Designing an antibody Fv against a bacterial 2Fe-2S ferredoxin

A phenylalanine on a glutamate-rich helix marks the site that this antibody Fv covers on its target, a bacterial 2Fe-2S ferredoxin. All structures and binding effects here come from computation, not measurement.

Target: MPHIKFLNNGEESCIHADTGSTVMSVATMNNVNGIVAECGGGCSCATCHVYVEGGWFDKLEPAAPEELELLEFLEGVQPNSRLSCQIAMDTELDGLTVSVPPQQG

Starting design: VH: EVQLQESGPSLVKPSQTLSLTCSVTGVSTDIYSRNWIRKFPGNKFEYMGYIRIYDDIYYNPSLKSRISFTRDTSKNQFYLKLNSVTTEDTATYYCAIGALKIWGAGTTVTVSS VL: DVVMTQSPVSLPVSLGDQASISCRSSQSVVNSFGNNMLHWFLQKPGQSPKLLIYKASNRASGVPDRFSGSGSGTDFTFKISRVEAEDLGVYFCFQSPIKPYTFGGGTKLEIK

Structure prediction before any mutation:
């Protein structure tokens, strides 16, 4: 069963994630501070922004053009930025590590 | 703290190639869209195109045969070349990053004999 | 190409007035995620454009709350609740989901 590690403002959470769940849905169901998901999981807003850490960024499917456009409106976007609603967990992503930006939106 | 600055010639003769540089400080440009926009006399903007990550380059079809973009990540710069210019290419040229959140100051280029 | 039609072309106001600017697109500017990818810029005299509103209704960082945007699909409105002297300039709408990306023709906000 894959796990996700969430790094948020000095806090670390390692959470079980079902295959096919998004990083955002796992964070929301486990009350990870800083991932707000105001769009209800539809990814129409920027409140699910995470940084993908530790070399994991290159293991993800490339962000779609529309995700890239949305990311560019965010404060604090970095080369490793993704929208957590667009990252689906599978067994190849066991140990995926993401950090929560200090400012959402 | 993030700043963009365009540089290049202010006067170019018809049929020559216009070359402009955008220099960026305060942020790495590696994953941002790096955009070129120009403003003609009369307040008419034209979006010229972008470079994004994953080798995703877009040129406005109106310019596609004449325009090319390149970049140098070690210098944190990106470049515009526009071939075979005419007087209709006289404009203020801007670079911008981050979905046009941050713009350079603009550089006015006149194409004249 | 998507045609962006702004009205009015010129908007004379007194300081403290409300101002309202319309932008209409020739086709929907909603992306596949359901976002209205319609953005508003101000170019003050002698300056480069500044993003004020993105995705129809979101204020960019540092933009005062007297600026607002609304609308969906093809019809969009930009408002200033109380015009200040620093608000003078040309306002542009811009759409980004449909290539080539296109700007409106601009609305000049000026003092009566």
């Amino acid at each position: 069963m894959p796990h996700i590690k969430f790094l948020n403002n000095g806090e670390e959470s390692c959470i079980h994630a079902d295959t096919g769940s998004t990083v955002m849905s796992v964070a929301t169901m486990n009350n990870v501070n800083g991932i707000v998901a105001e769009c209800g999981g539809g990814c129409s807003c920027a409140t699910c922004h995470v940084y993908v850490e530790g070399g994991w960024f290159d293991k993800l499917e490339p962000a779609a053009p529309e995700e890239l456009e949305l990311l560019e409106f965010l404060e604090g976007v970095q080369p490793n930025s993704r929208l957590s609603c667009q990252i689906a967990m599978d067994t190849e992503l066991d140990g995926l590590t993401v950090s929560v930006p200090p400012q959402q939106g | 703290e993030v700043q963009l600055q365009e540089s290049g010639p202010s006067l170019v003769k018809p049929s020559q190639t216009l070359s402009l540089t955008c220099s960026v400080t305060g942020v790495s440009t590696d994953i941002y869209s790096r955009n070129w926009i120009r403003k003609f006399p009369g307040n008419k903007f034209e979006y010229m195109g972008y470079i994004r990550i994953y080798d995703d380059i877009y040129y406005n079809p109106s310019l596609k045969s004449r325009i090319s973009f390149t970049r140098d990540t070690s210098k944190n710069q990106f470049y515009l070349k526009l071939n075979s210019v005419t007087t209709e290419d006289t404009a203020t040229y801007y670079c911008a990053i981050g979905a046009l959140k941050i713009w350079g100051a603009g550089t006015t280029v006149t194409v004249s004999s | 190409d998507v045609v962006m039609t702004q009205s009015p072309v010129s908007l004379p106001v007194s300081l403290g007035d409300q101002a309202s600017i319309s932008c209409r697109s020739s086709q929907s500017v909603v992306n596949s995620f359901g976002n209205n990818m319609l953005h508003w810029f101000l170019q003050k005299p002698g300056q480069s454009p500044k993003l004020l509103i993105y995705k129809a209704s979101n204020r960019a960082s540092g933009v005062p709350d007297r600026f607002s945007g609304s609308g969906s699909g093809t019809d969009f409105t930009f408002k200033i609740s109380r015009v200040e002297a620093e608000d003078l300039g040309v306002y542009f709408c811009f759409q980004s989901p449909i290539k080539p990306y296109t700007f409106g023709g601009g609305t000049k906000l000026e003092i009566k």

Numbering is sequential along each chain. Binder residues carry VH or VL, and all others are the target's. At the start, VH lies over Leu68, Glu72 and the loop around Val77, VL covers Glu66, Glu69 and Leu70, and both meet Phe73. Each mutant is made from, and compared with, the best design so far.

1. What does VH p.Tyr54His do? This CDR-H2 tyrosine packs against Pro62 and Leu68. Prediction: the edit is tolerated, without gain, and is not kept. The smaller histidine only grazes Phe57, and VH Lys101 loses its packing on Phe73, so the tyrosine's contacts seem dispensable here.

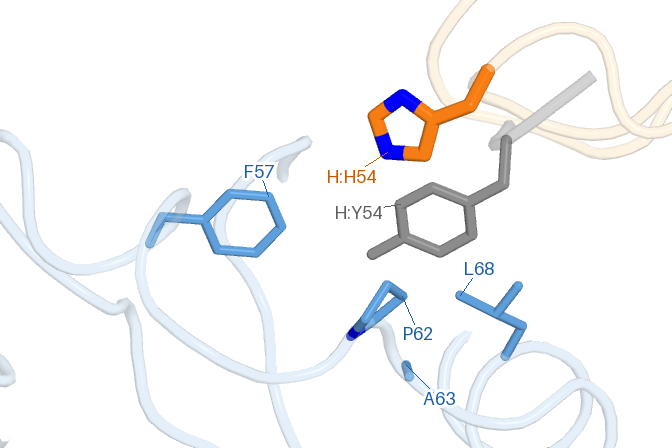
VH p.Tyr54His near Phe57, Pro62, Ala63 and Leu68, with the old side chain gray, the new one orange and target residues blue. Dashes in these pictures mark polar contacts in a single prediction; the text counts only contacts that most of the models share.

2. How does VH p.Ile53Met/VL p.Ser96Thr fare? VH Ile53 in CDR-H2 rests on Leu68, and VL Ser96 in CDR-L3 hydrogen-bonds to Glu69. Prediction: the mutant binds about as well, and neither edit is kept. Methionine merely brushes Leu68 and Pro79. Threonine retains a hydroxyl and the bond to Glu69, which probably suffices.

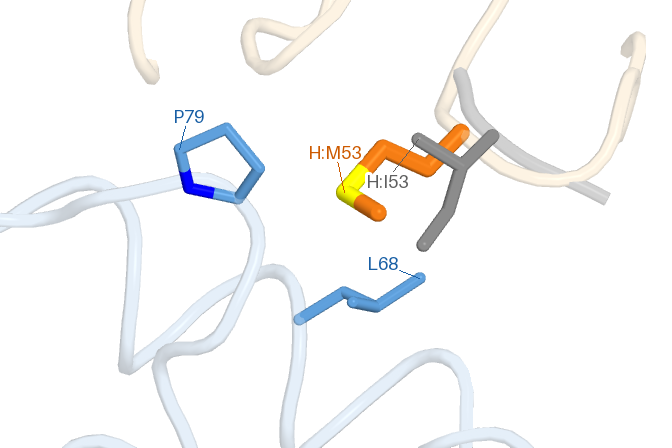
VH p.Ile53Met with Leu68 and Pro79.

3. What follows from VL p.Phe33Ser? This CDR-L1 ring packs against Glu66, Glu67, Leu70 and Gln86. Prediction: the mutant binds far more weakly and is dropped. It cannot be placed on the target with confidence, so no new contacts can be described. A small polar serine probably leaves unfilled a space that suits a nonpolar side chain.

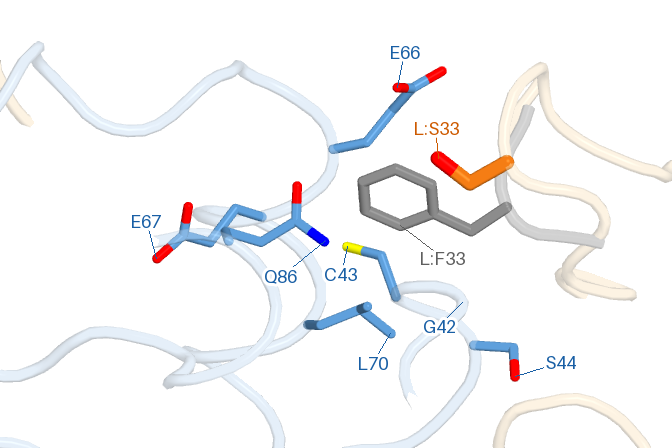
VL p.Phe33Ser with Gly42, Cys43, Ser44, Glu66, Glu67, Leu70 and Gln86.

4. What is the effect of VL p.Tyr101Arg? The tyrosine, in CDR-L3, has no lasting contact with the target. Prediction: the mutant binds more tightly and becomes the best design so far. Arginine forms a salt bridge with Glu69. Its reach and positive charge likely let an idle position engage the acidic helix.

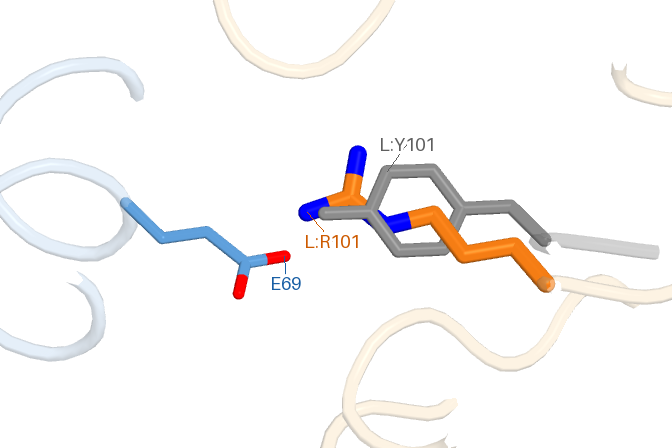
VL p.Tyr101Arg with Glu69.

5. What happens with VH p.Gly98Arg/VL p.Phe33Leu? VH Gly98 in CDR-H3 hardly reaches Glu72, while VL Phe33 now packs against Cys43, Glu66, Glu67, Leu70 and Gln86. Prediction: this is a better binder, and both edits are carried forward. Arginine makes a salt bridge with Glu75 and a hydrogen bond to the Leu74 backbone. Leucine packs only on Glu66, and neighbouring contacts shift, with VL Asn35 gaining Leu70 and VH Tyr32 losing Val77. The added charge pair is a plausible reason, but this mutant cannot separate the edits.

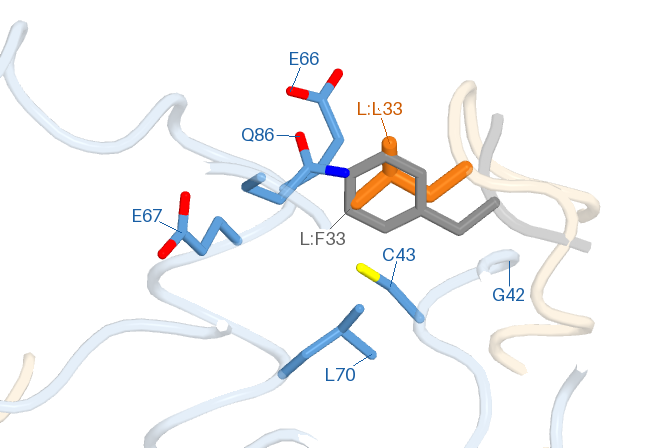
VL p.Phe33Leu with Gly42, Cys43, Glu66, Glu67, Leu70 and Gln86.

6. How does VL p.Ser96Ile compare? The serine donates a hydrogen bond to Glu69. Prediction: the edit is severely damaging, so serine stays. Isoleucine scarcely meets Glu69, and VL Met37 loses its packing there, although VH Arg52 gains a salt bridge to that glutamate. Since threonine was tolerated in mutant 2, the likely problem is a larger side chain with no hydroxyl beside a carboxylate.

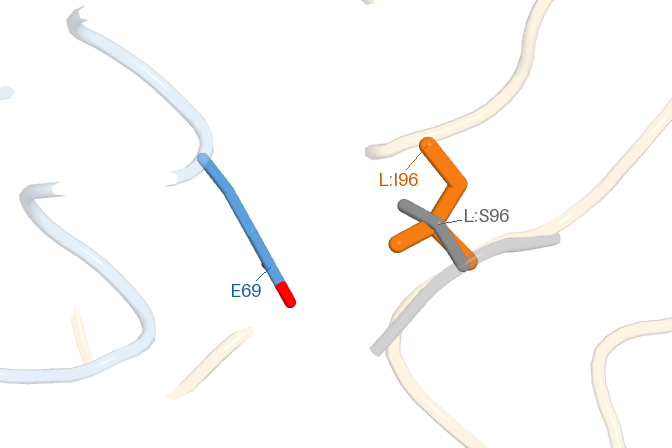
VL p.Ser96Ile with Glu69.

7. What does VH p.Ile53Gln do? By now the isoleucine only skims Leu68. Prediction: binding is essentially unchanged, and the edit is left behind. Glutamine finds no stable partner. Together with the earlier methionine, this suggests that the position contributes little.

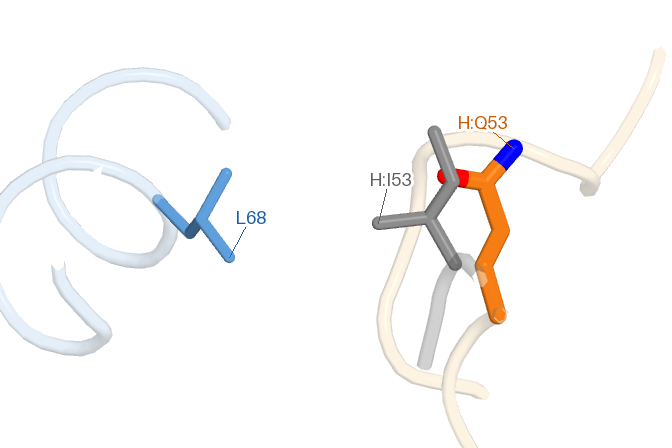
VH p.Ile53Gln with Leu68.

8. What comes of VH p.Tyr32Phe? This CDR-H1 tyrosine packs against Glu72. Prediction: the edit is tolerated but brings no advantage, so tyrosine remains. Phenylalanine lies against both Glu72 and Val77. The ring appears to do the packing, with little need for the hydroxyl.

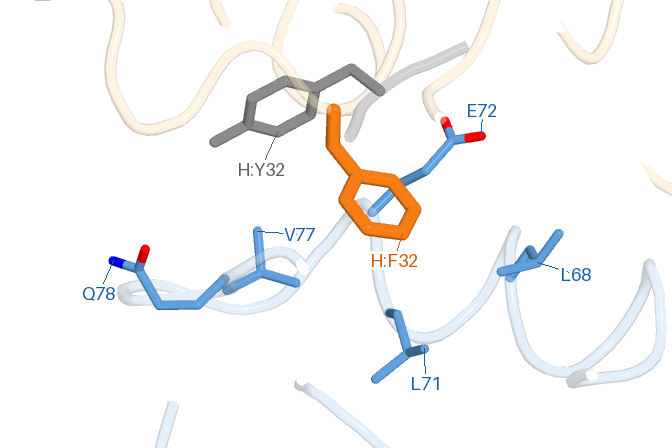
VH p.Tyr32Phe with Leu68, Leu71, Glu72, Val77 and Gln78.

9. How does VH p.Ser33Lys/VL p.Asn31His fare? VH Ser33 in CDR-H1 hydrogen-bonds to Glu72 through both backbone and side chain, and VL Asn31 in CDR-L1 rests on Glu66. Prediction: the mutant is a poorer binder and is set aside. Lysine only packs against Glu72, with no hydrogen bond or salt bridge. Histidine touches Glu66 and Leu70, and VH Ile31 loses Gln78. Lysine may be too long for this close approach, though either edit could be responsible.

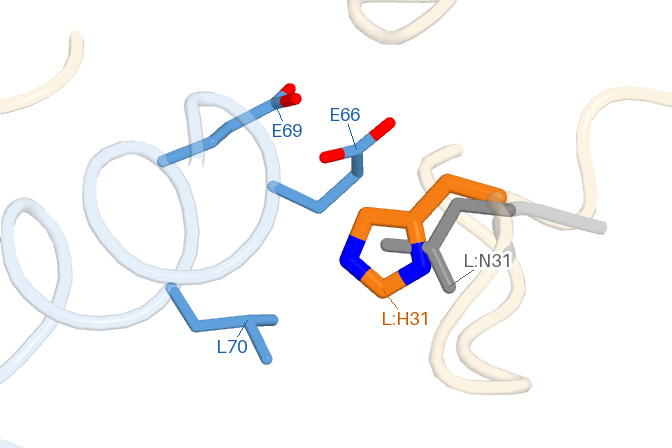
VL p.Asn31His with Glu66, Glu69 and Leu70.

10. What follows from VH p.Ser28Val? This CDR-H1 serine makes no steady contact with the target. Prediction: the edit is advantageous and gives the new best design so far. Valine makes no steady contact either, so any effect is presumably indirect. VH Tyr32 regains Val77, and VH Arg52 packs on Leu68 and forms a salt bridge with Glu72, while VH Ile31 loses Gln78. The branched side chain may reshape the loop.

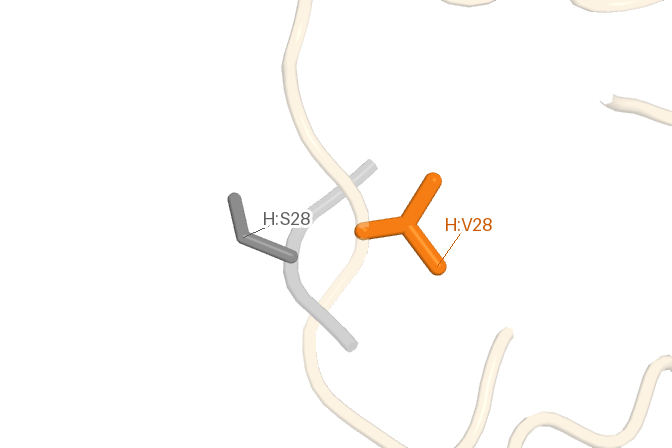
VH p.Ser28Val, with no target residue close enough to be drawn.

11. What happens with VH p.Ile31Leu/VL p.Pro97Ala? VH Ile31 in CDR-H1 packs on Val77, whereas VL Pro97 in CDR-L3 has no regular partner. Prediction: binding stays about level, and neither edit is adopted. Leucine reaches Val77 and Pro79, alanine stays clear of the target, and VL Leu33 picks up Glu67. The similar nonpolar side chains at VH 31 probably do similar work.

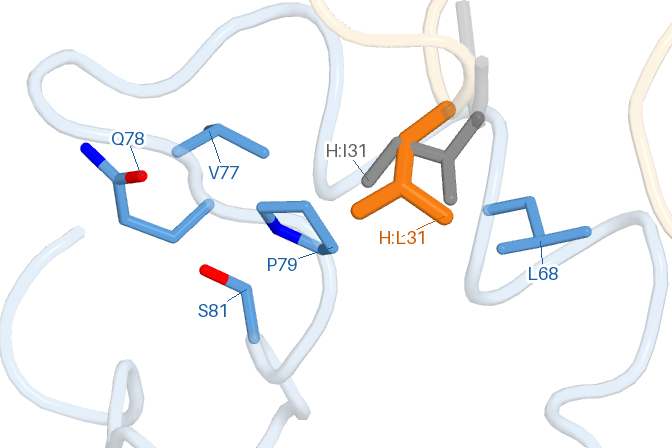
VH p.Ile31Leu with Leu68, Val77, Gln78, Pro79 and Ser81.

12. What is the effect of VH p.Tyr54Ile/VL p.Asn31Lys? VH Tyr54 lies on Pro62 and Leu68, and VL Asn31 grazes Glu66 and Leu70. Prediction: the mutant binds more weakly and is discarded. Neither new residue holds a contact. VH Arg52 loses its hydrogen bond to the Pro65 backbone, and VH Arg98 its hydrogen bonds to Glu72. Histidine at VH 54 also gave up the tyrosine's packing yet was tolerated, so that loss alone seems an insufficient explanation.

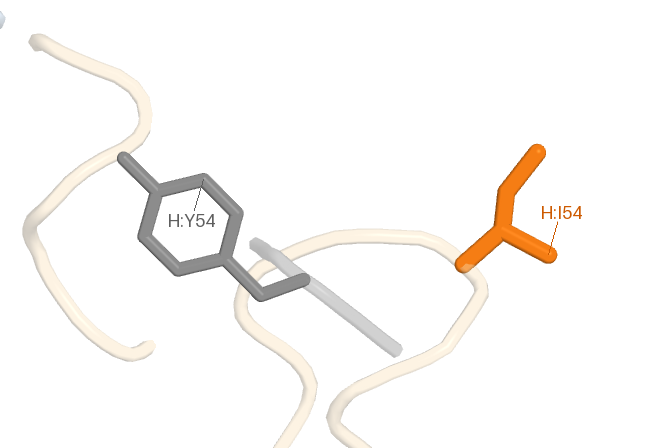
VH p.Tyr54Ile, with the old binder laid onto the new pose and no target residue close enough to be drawn.

13. How does VH p.Ser33Ala compare? Both the hydroxyl and the backbone of this serine bond to Glu72. Prediction: the edit is neutral and is not retained. Alanine keeps the backbone hydrogen bond, though VH Arg52 loses its bond to Pro65 and VH Arg98 some of its hold on Glu72. Beside the lysine of mutant 9, this suggests that small size matters more than the hydroxyl.

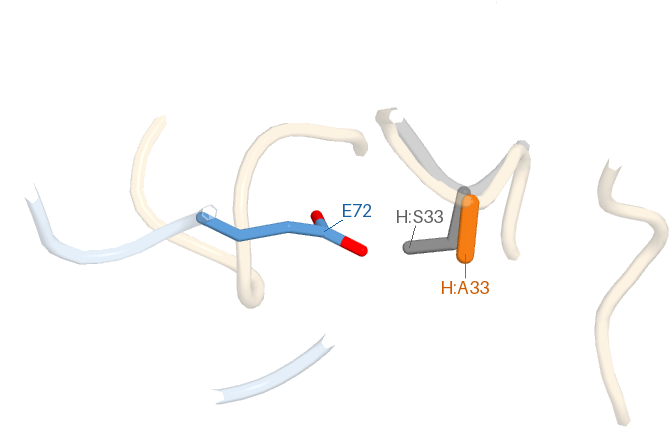
VH p.Ser33Ala with Glu72.

14. What does VH p.Thr29Ile do? This CDR-H1 threonine lightly touches Gln78 and Pro79. Prediction: the edit is damaging, so threonine stays. Isoleucine has no steady contact, VH Tyr32 loses Val77, and VH Arg52 loses its Pro65 hydrogen bond and Glu72 salt bridge. Some of these contacts arrived with VH Val28, so loop shape may again be involved.

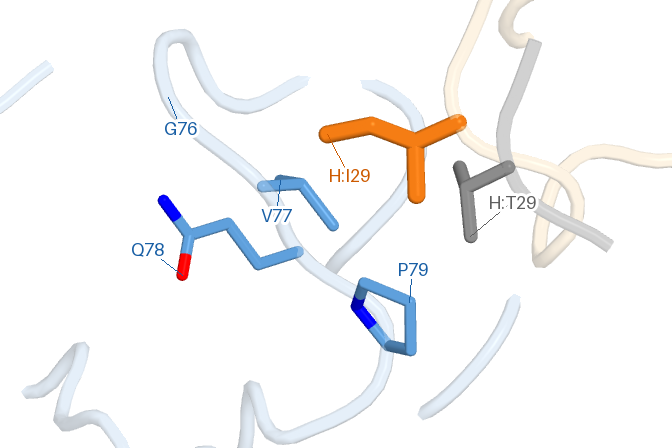
VH p.Thr29Ile with Gly76, Val77, Gln78 and Pro79.

15. What comes of VH p.Ile31Leu alone? The isoleucine packs against Val77. Prediction: the mutant binds much as before and is not kept. Leucine packs on Pro79 instead, and VH Arg98 stops packing on Glu72. One nonpolar contact apparently substitutes for another, consistent with mutant 11.

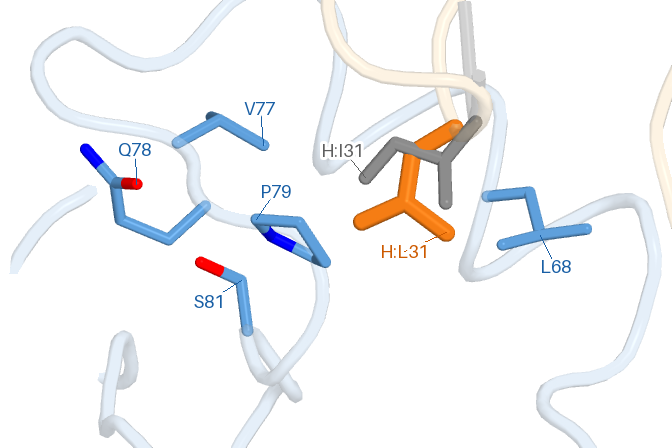
VH p.Ile31Leu with Leu68, Val77, Gln78, Pro79 and Ser81.

16. How does VH p.Ile57Thr/VH p.Lys101Ser fare? VH Ile57 in CDR-H2 has no steady contact. VH Lys101 in CDR-H3 packs on Phe73 and hydrogen-bonds to its backbone. Prediction: the pair is tolerated, and the best design so far stands. Neither new residue engages the target. The lysine may be expendable because other binder residues also surround Phe73.

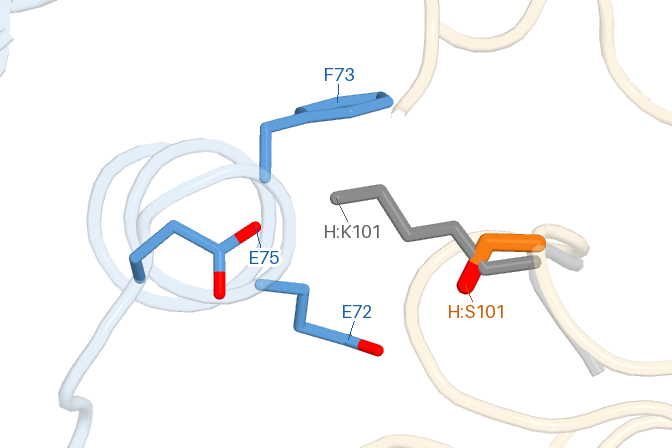
VH p.Lys101Ser with Glu72, Phe73 and Glu75.

17. What follows from VH p.Arg98Ile? The arginine packs on and hydrogen-bonds to Glu72, bonds to the Leu74 backbone and forms a salt bridge with Glu75. Prediction: the mutant is a poorer binder, so arginine is retained. Isoleucine just brushes Glu72, and VL Lys55 loses its packing on Phe73. Nonpolar bulk apparently cannot replace a long, charged hydrogen-bond donor, which supports a role for arginine in mutant 5.

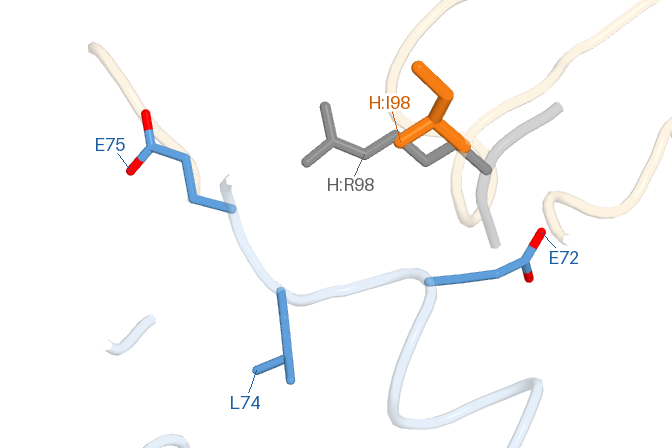
VH p.Arg98Ile with Glu72, Leu74 and Glu75.

The best design overall is mutant 10, carrying VH p.Ser28Val/VH p.Gly98Arg/VL p.Phe33Leu/VL p.Tyr101Arg. It is predicted to bind far more tightly than the starting design, and its interface is modelled with confidence.

Final design: VH: EVQLQESGPSLVKPSQTLSLTCSVTGVVTDIYSRNWIRKFPGNKFEYMGYIRIYDDIYYNPSLKSRISFTRDTSKNQFYLKLNSVTTEDTATYYCAIRALKIWGAGTTVTVSS VL: DVVMTQSPVSLPVSLGDQASISCRSSQSVVNSLGNNMLHWFLQKPGQSPKLLIYKASNRASGVPDRFSGSGSGTDFTFKISRVEAEDLGVYFCFQSPIKPRTFGGGTKLEIK

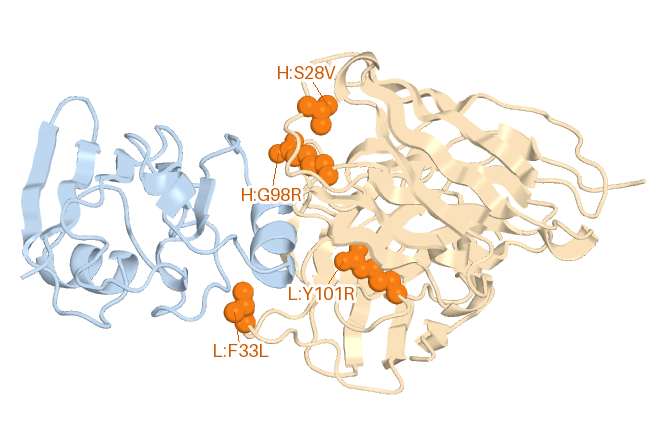
The whole final complex, with the target pale blue, the binder pale orange and side chains that differ from the start as orange spheres.

What does this target want from a binder? The predictions favor positive charges and hydrogen-bond donors placed to meet its glutamates. Glu69 suits arginine at VL 101 and a small hydroxyl side chain, serine or threonine, at VL 96. Glu75 and the neighbouring backbone suit arginine at VH 98. Glu72 is held by VH Arg52, VH Arg98, the backbone of VH Ala99 and a small residue, serine or alanine, at VH 33.

They also favor a sizeable nonpolar side chain, phenylalanine or leucine, at VL 33 beside Glu66 and Leu70. Valine at VH 28 and threonine at VH 29 are preferred, probably for loop shape. Phe73 is enclosed by VH Ala99, VH Lys101, VL His39, VL Tyr54 and VL Lys55, of which only VH Lys101 was varied. VH 31, 32, 53 and 101 accept the replacements tried.

The predictions argue most strongly against serine at VL 33 and isoleucine at VL 96, and also against isoleucine at VH 29 or VH 98. Positive charge alone seems insufficient: lysines at VH 33 and VL 31 formed no salt bridge, and each appeared, alongside another edit, in a poorer predicted binder.